# Side-chain swaps in a nanobody against a Pirellulaceae Hpt domain protein

Target sequence: MDESQSPSHDWRAQLSGHAGDHKETLIAISDAFLEEVPMLIERIRKAAGSGDSRTLRTAAHTLKSCFRYVASDDDINAAAEVEKKADSPDQITQQQIDHLDQLAQKWCQRVGQLKAETAQSI

Starting nanobody (VHH, 116 residues): QLQLVESGGGLVQAGGSLRLSCTASGSTGSMGWFRQGPGKEREFVAVILLPTGRTYYVDSVKGRFTISRDNAKNTLYLQMNSLKSEDTAVYYCAASDDGFFNFEYWGKGTRVTVSS

Co-folded model of the target and the binder:
């Protein structure tokens, strides 16, 4: 179990705040998160395996931006570390990519749950 | 410094159509449209995200509005069909260097009035 964020972290308030507390906006952001994050993980995995530094840097940067909507500093920093090493992709380990994938799955599950709850309250 | 200039606003009857444009002075990341109706806070309307180029909309405009971009002209469009009185607002173009929904650059807005 990954315990990378603080127990006091209120990710629900963080995401709702980014949506300006507008439920329709929260749903649109959540839809985008749920589609984009899994694709960004796949882009990172392929680019790291092929040494495609530009794609790796762009995908990791964008994933970091997605994580800022929900995650604590530790999870955001995991994406930032891959971005930092994009010009040296041989220094990015499979374990780093798998960890990032686990974080992505965790956040997609949480965002999906909040989206469903928000849709029921409209 | 990046500048965004909207155009295409005006007066239109309910059921009508209007196309908004937004020209950027340089390269941008993700771009989107927001609007502020009378007595309301600014709200999200639509976005084109990079690197995927995928588009996302608030539910109230889905099927009626289409966001698109002409990269050669650095121009963002919003095609608005089947307009309703509740679409009356000042519409703002926005752009992000970071991608996703982190919009740092804003135009001055273009007014759309939908009359019945």
């Amino acid at each position: 179990m990954d315990e990378s964020q603080s127990p006091s972290h209120d990710w629900r308030a963080q995401l709702s705040g980014h949506a300006g507390d507008h439920k329709e906006t929260l749903i649109a952001i959540s839809d985008a998160f749920l589609e984009e994050v899994p694709m960004l993980i796949e882009r990172i995995r392929k680019a790291a395996g092929s040494g495609d530094s530009r794609t790796l840097r762009t995908a990791a940067h964008t994933l970091k931006s997605c994580f800022r909507y929900v995650a604590s500093d530790d999870d955001i920093n995991a994406a930032a570390e891959v971005e930092k090493k994009a010009d040296s992709p041989d220094q990015i380990t499979q374990q780093q990519i798998d960890h990032l994938d686990q974080l992505a799955q965790k956040w997609c599950q949480r965002v999906g749950q909040l989206k469903a709850e928000t849709a029921q309250s409209i | 410094q990046l500048q965004l200039v909207e155009s295409g606003g005006g007066l239109v009857q309910a059921g009508g159509s209007l196309r908004l444009s937004c020209t950027a002075s340089g390269s941008t990341g993700s771009m989107g449209w927001f609007r502020q109706g009378p007595g309301k806070e600014r709200e999200f309307v639509a976005v084109i995200l990079l690197p995927t180029g995928r588009t996302y909309y608030v539910d109230s405009v889905k099927g009626r509005f289409t966001i698109s971009r002409d990269n050669a002209k650095n121009t963002l469009y919003l095609q608005m069909n089947s307009l309703k009185s509740e679409d009356t607002a000042v519409y703002y173009c926005a752009a992000s260097d970071d991608g996703f929904f982190n919009f740092e650059y804003w135009g001055k807005g273009t007014r759309v009035t939908v009359s019945s």

The target is a signal transduction histidine kinase phosphotransfer (Hpt) region domain protein from Pirellulaceae. The site is mostly helical. It comprises an acidic stretch (Asp31, Glu35, Glu36), a largely nonpolar patch (Ile29, Ala32, Phe33, Cys66, Tyr69) and a polar edge (His61, Thr62, Ser65, Arg68). Numbering is sequential along each chain, with no antibody scheme applied.

All structures and binding effects here are computed, and none has been tested experimentally. Each round makes one swap in the running best, initially the starting nanobody, and only improvements are carried forward.

## The acidic stretch and the nonpolar patch

Round 1 makes Tyr56→Asp. The binder's tyrosine lies against target Asp31, Ala32 and Glu35 and hydrogen-bonds to Glu35 and Glu36. The variant is expected to bind much more weakly than the running best. It has no reliable bound arrangement, probably because the swap removes a broad ring and its hydroxyl while placing negative charge beside acidic residues.

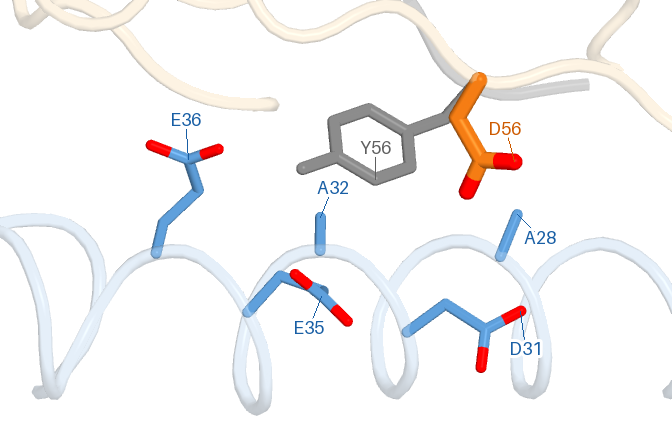
Tyr56→Asp is shown with the old side chain in gray, the new one in orange, and target residues including Asp31, Glu35 and Glu36 in blue. These views use one predicted model apiece and draw its polar contacts as dashes; the text goes by what most predictions agree on, which may be fewer bonds.

Round 2 makes Phe101→Asp. The phenylalanine touches target Ile29, Ala32 and Tyr69, and a backbone hydrogen bond also links it to Tyr69. The predicted outcome for engagement of the target is a large loss. The binder can no longer be placed with confidence, which suggests that a carboxylate is costly to bury against this nonpolar surface.

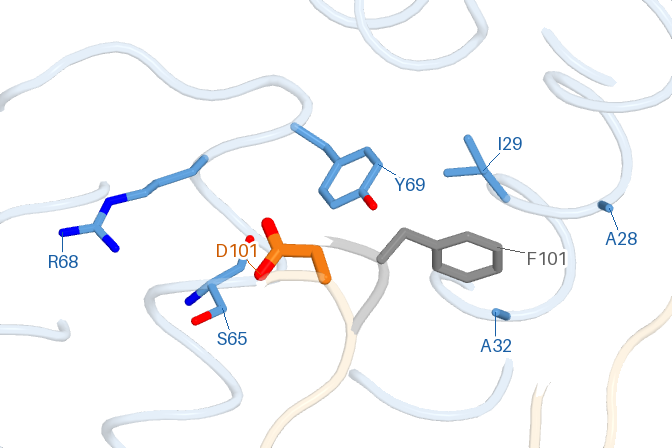
Phe101→Asp is shown near target Ile29, Ala32 and Tyr69.

Round 3 makes Arg54→Lys, replacing a residue that forms a salt bridge with target Glu35 and rests on Met39. The modelled consequence is weakened binding. Lysine retains both interactions, but binder Tyr56 loses its packing against Glu35. Charge alone seems insufficient, and arginine's longer, flat-ended side chain may better support the neighboring contacts.

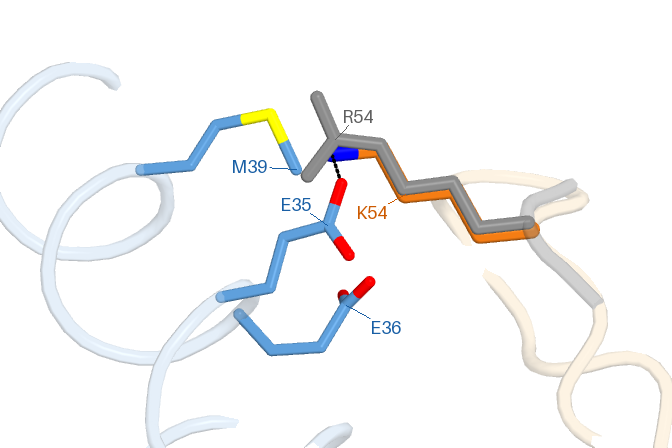
Arg54→Lys is shown with target Glu35, Glu36 and Met39.

Round 4 tries Phe101→Arg, again replacing the ring that meets target Ile29, Ala32 and Tyr69. Binding drops sharply, per the model, and no dependable complex emerges. Together with the aspartate result, this suggests that the position tolerates neither sign of charge.

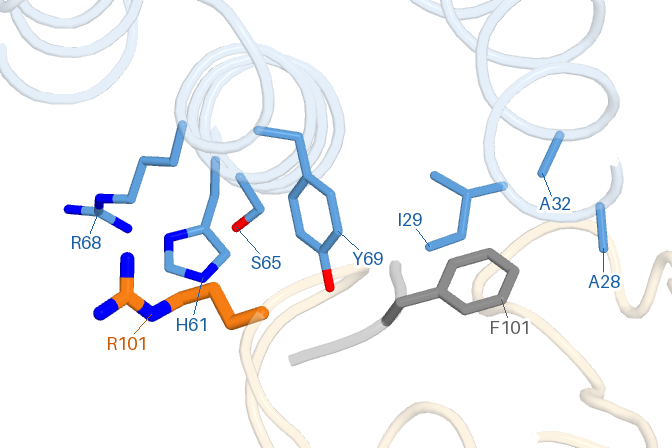
Phe101→Arg is laid onto the earlier design's pose, near target Ile29, Ala32, Arg68 and Tyr69.

Round 5 makes Phe100→Glu. This ring sits among target Ile29, Ala32, Phe33, Cys66 and Tyr69. Where the swap is made, predicted affinity falls steeply. The binder's placement becomes too uncertain to assign contacts. Glutamate likely gives up the hydrophobic packing and finds little to compensate it for shedding water.

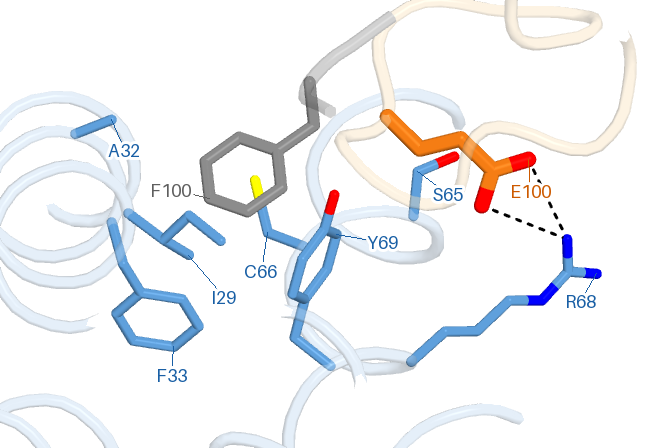
Phe100→Glu is shown among target Ile29, Ala32, Phe33, Cys66 and Tyr69.

Round 6 makes Phe100→Ile, exchanging the same ring in the target's nonpolar patch for a branched hydrocarbon. The variant is predicted to bind more weakly than the running best. Isoleucine reaches only Cys66, and binder Thr52 loses its contacts with target Glu36 and Met39. The patch appears to need the ring's size and shape as well as its hydrophobicity.

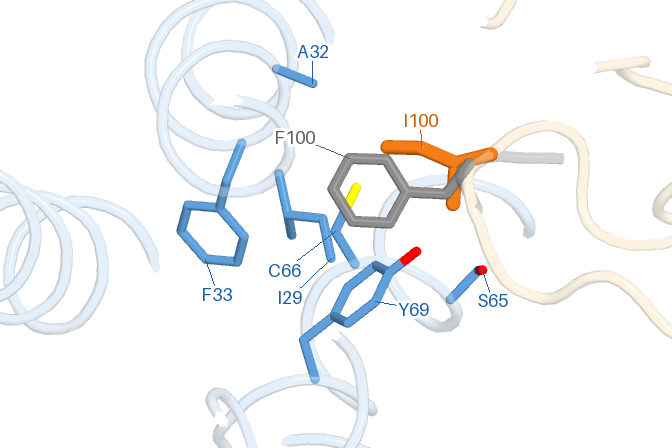
Phe100→Ile is shown with target Ile29, Phe33, Cys66 and Tyr69.

Round 7 makes Phe101→Val, shortening the side chain that touches target Ile29, Ala32 and Tyr69. The computed outcome for engagement is essentially no change, and the running best keeps phenylalanine. Valine holds only the packing and backbone hydrogen bond with Tyr69. Elsewhere, binder Glu43 and Phe44 gain hydrogen bonds to target His22 and Thr25, respectively, while binder Thr52 loses its contacts. A small nonpolar residue seems tolerable, perhaps because these gains offset the losses.

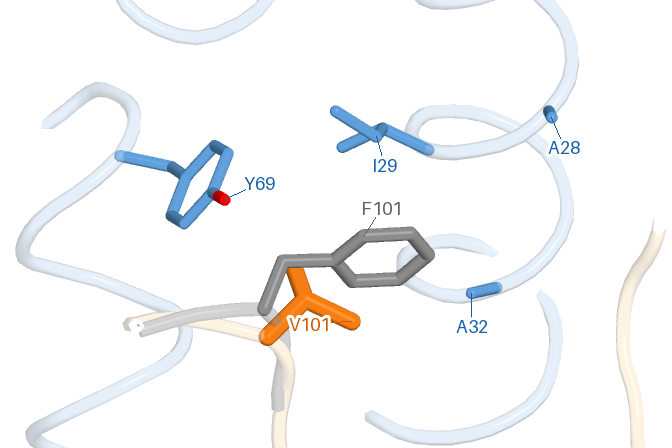
Phe101→Val is shown beside target Ala28, Ile29, Ala32 and Tyr69.

## The polar edge and its surroundings

Round 8 makes Leu49→Tyr at a residue that leans on target Glu36. The predicted consequence is greatly weakened binding. Tyrosine instead touches and hydrogen-bonds to target Thr62. Despite gains elsewhere, binder Thr52 loses packing against Glu36 and Met39, as does binder Tyr56 against Asp31. The larger ring may shift the binder away from its fit along the acidic stretch.

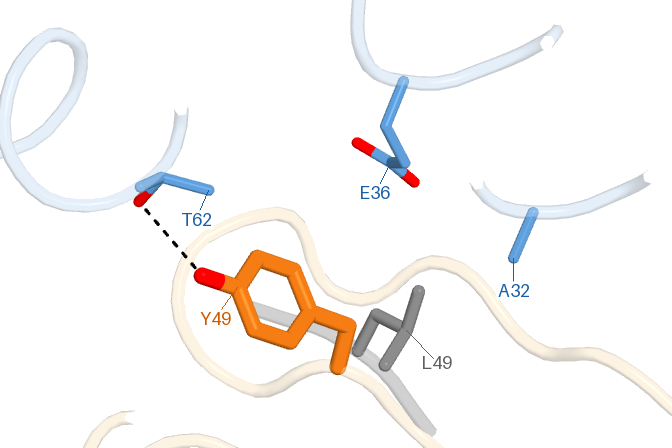
Leu49→Tyr is shown with target Ala32, Glu36 and Thr62.

Round 9 tries Asp98→Glu. The aspartate touches and hydrogen-bonds to target His61 and has a backbone hydrogen bond with Ser65. Binding rises, per the model, and this variant becomes the running best. Glutamate has backbone hydrogen bonds with both residues and a further hydrogen bond to Ser65. Binder Asp97 gains a backbone hydrogen bond with His61, and binder Phe100 now touches Ser65. The extra methylene plausibly lets the loop settle better without changing its charge.

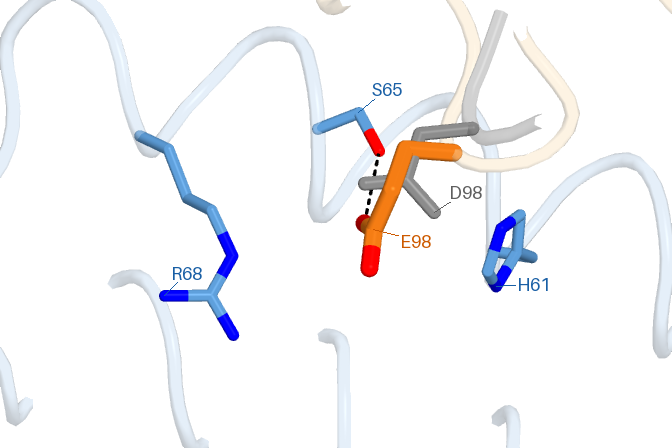
Asp98→Glu is shown with target His61, Ser65 and Arg68.

Round 10 adds Asn102→Asp to the Glu98 design, in which the asparagine hydrogen-bonds to the backbone of target Ser65. With this swap, modelled affinity falls a long way. Aspartate still bonds to Ser65, but binder Pro51 loses target Leu40 and binder Thr52 loses Glu36. Removing the amide's hydrogen-bond donor, or adding charge to an already acidic loop, may disturb the fit.

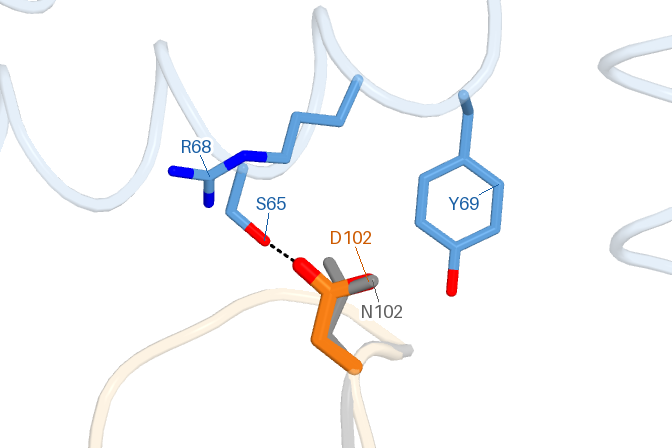
Asn102→Asp is shown near target Ser65, Arg68 and Tyr69.

Round 11 makes Gly99→Pro, where the glycine only grazes target Ser65. The variant is expected to bind more weakly than the running best. Proline meets target His61, Thr62 and Ser65, yet binder Pro51 parts from Leu40 and Arg43, and binder Ser60 loses its hydrogen bond to target Glu24. A stiffer loop may gain local contact at the expense of more distant parts of the interface.

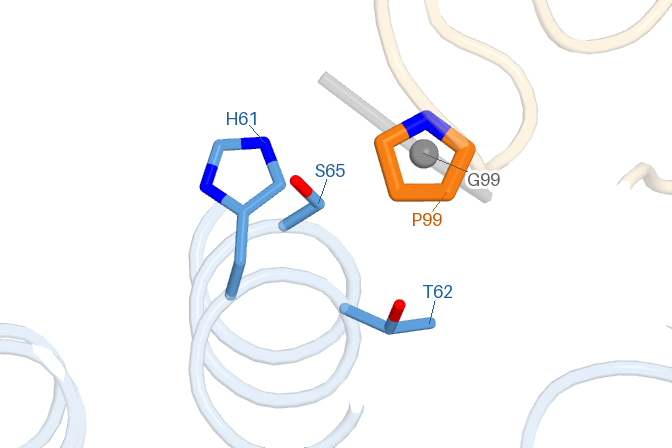
Gly99→Pro is shown beside target His61, Thr62 and Ser65.

Round 12 makes Pro51→Tyr. In the running best, this proline nestles against target Leu40, Arg43 and Thr62. The predicted outcome for engagement is a loss. Tyrosine finds no consistent partner, and binder Asp97 and Glu98 lose their backbone hydrogen bonds with target His61. The compact proline probably fits where a long aromatic side chain cannot.

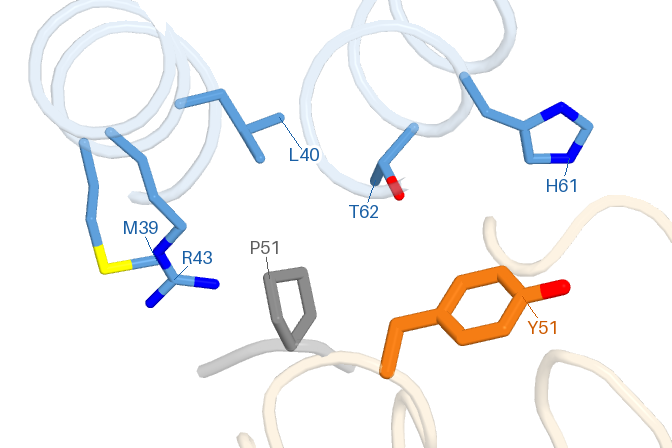
Pro51→Tyr is shown with target Leu40, Arg43, His61 and Thr62.

Round 13 makes Leu50→Ile at a residue in only marginal contact with target Thr62. The computed consequence is weakened binding. Isoleucine makes no lasting contact, and binder Pro51, Thr52 and Asp97 lose interactions with target Leu40, Glu36 and His61, respectively. Direct contacts do not explain the result, though branching nearer the backbone may alter the loop's shape.

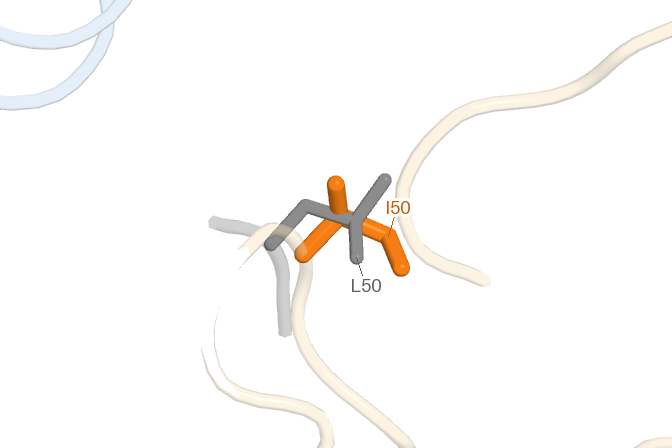
Leu50→Ile is shown with no target residue close enough to be drawn.

## The binder's aromatic residues and the Glu36 contact

Round 14 tries Phe100→Ile again, now alongside Glu98, where the ring touches target Ser65 as well as the nonpolar patch. Binding drops sharply, per the model. Isoleucine contacts target Glu36 and Cys66 and has a backbone hydrogen bond with Tyr69, but misses Ile29, Ala32 and Phe33. Binder Pro51 and Thr52 also lose interactions. As in round 6, the smaller side chain seems to underfill the patch.

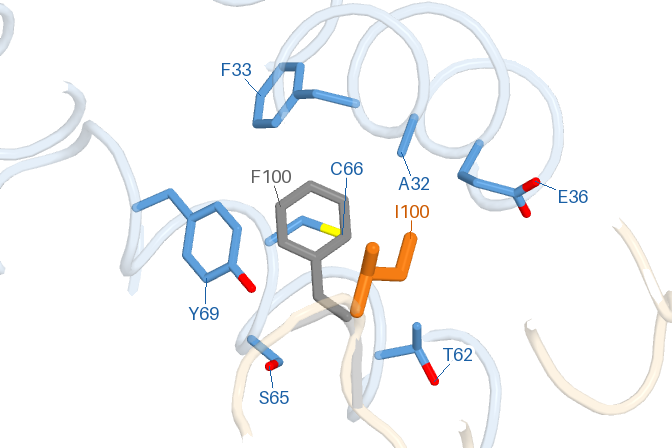
Phe100→Ile is shown among target Ala32, Phe33, Glu36, Cys66 and Tyr69.

Round 15 makes Phe101→Met, replacing the ring that rests on target Ile29, Ala32 and Tyr69. Where this swap is made, predicted affinity declines. Methionine keeps the Ile29 contact and the backbone hydrogen bond but loses packing against Ala32 and Tyr69. Valine kept the Tyr69 packing and came with gains elsewhere, which may explain why it fares better than this flexible side chain.

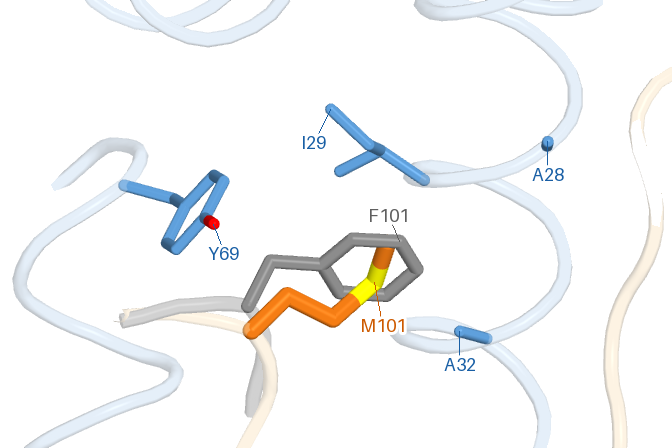
Phe101→Met is shown beside target Ala28, Ile29, Ala32 and Tyr69.

Round 16 makes Tyr56→Lys at the ring that lies along the acidic stretch and hydrogen-bonds to target Glu35 and Glu36. The variant is expected to bind far more weakly than the running best. No trustworthy binding geometry results, despite the complementary charge. Since aspartate fares similarly, the position probably depends on tyrosine's ring, its hydroxyl or both.

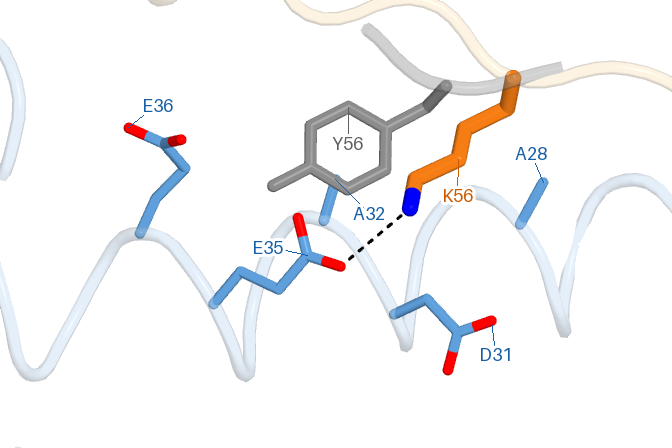
Tyr56→Lys is shown with target Asp31, Ala32, Glu35 and Glu36.

Round 17 makes Thr52→Ser. The threonine both presses against and hydrogen-bonds to target Glu36. The predicted outcome for engagement is an improvement, and the swap joins the running best. Serine keeps the hydrogen bond without the packing. The contacts do not readily explain the gain, although losing the methyl group may let the hydroxyl sit more comfortably.

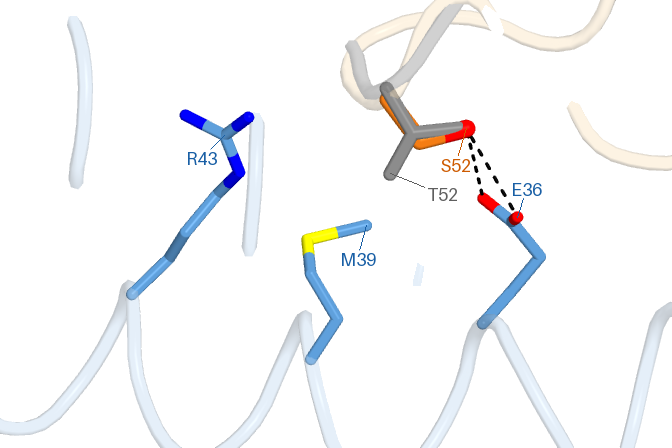
Thr52→Ser is shown near target Glu36, Met39 and Arg43.

## The interface as a whole

The best design overall carries Asp98→Glu + Thr52→Ser and is predicted to bind far better than the starting nanobody.

Final sequence: QLQLVESGGGLVQAGGSLRLSCTASGSTGSMGWFRQGPGKEREFVAVILLPSGRTYYVDSVKGRFTISRDNAKNTLYLQMNSLKSEDTAVYYCAASDEGFFNFEYWGKGTRVTVSS

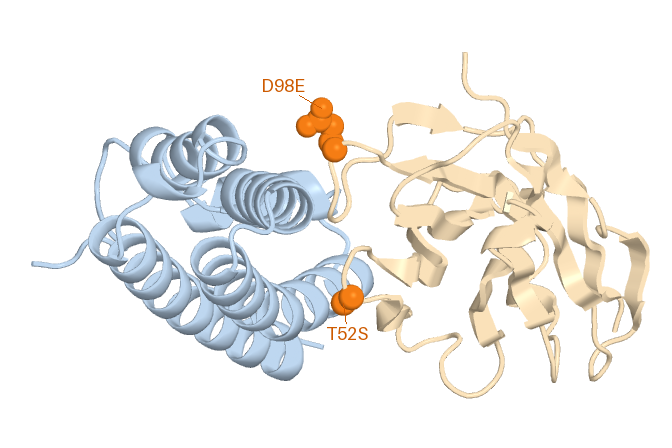
The final complex is shown with the target in pale blue, the binder in pale orange, and the side chains changed by Asp98→Glu + Thr52→Ser as orange spheres.

This interface is modelled with confidence. Binder Glu98 now forms a salt bridge with target Arg68, while binder Arg54 pairs with Glu36 and hydrogen-bonds to the backbone of Glu35. Binder Val58, Asp59 and Ser60 meet target Glu24, although no round varies them.

The predictions favor a binder anchored by aromatic residues, with Phe100 filling the nonpolar patch and Tyr56 lying along the acidic stretch. Position 101 favors a nonpolar side chain that stays against target Tyr69, as phenylalanine and valine do. Around these anchors, the preferred residues are serine at 52, arginine at 54, glutamate at 98 and asparagine at 102, with Leu49, Leu50, Pro51 and Gly99 retained. The predictions disfavor charge at 56 or 101, acidic residues at 100 or 102, isoleucine at 100, and bulky rings at 49 or 51.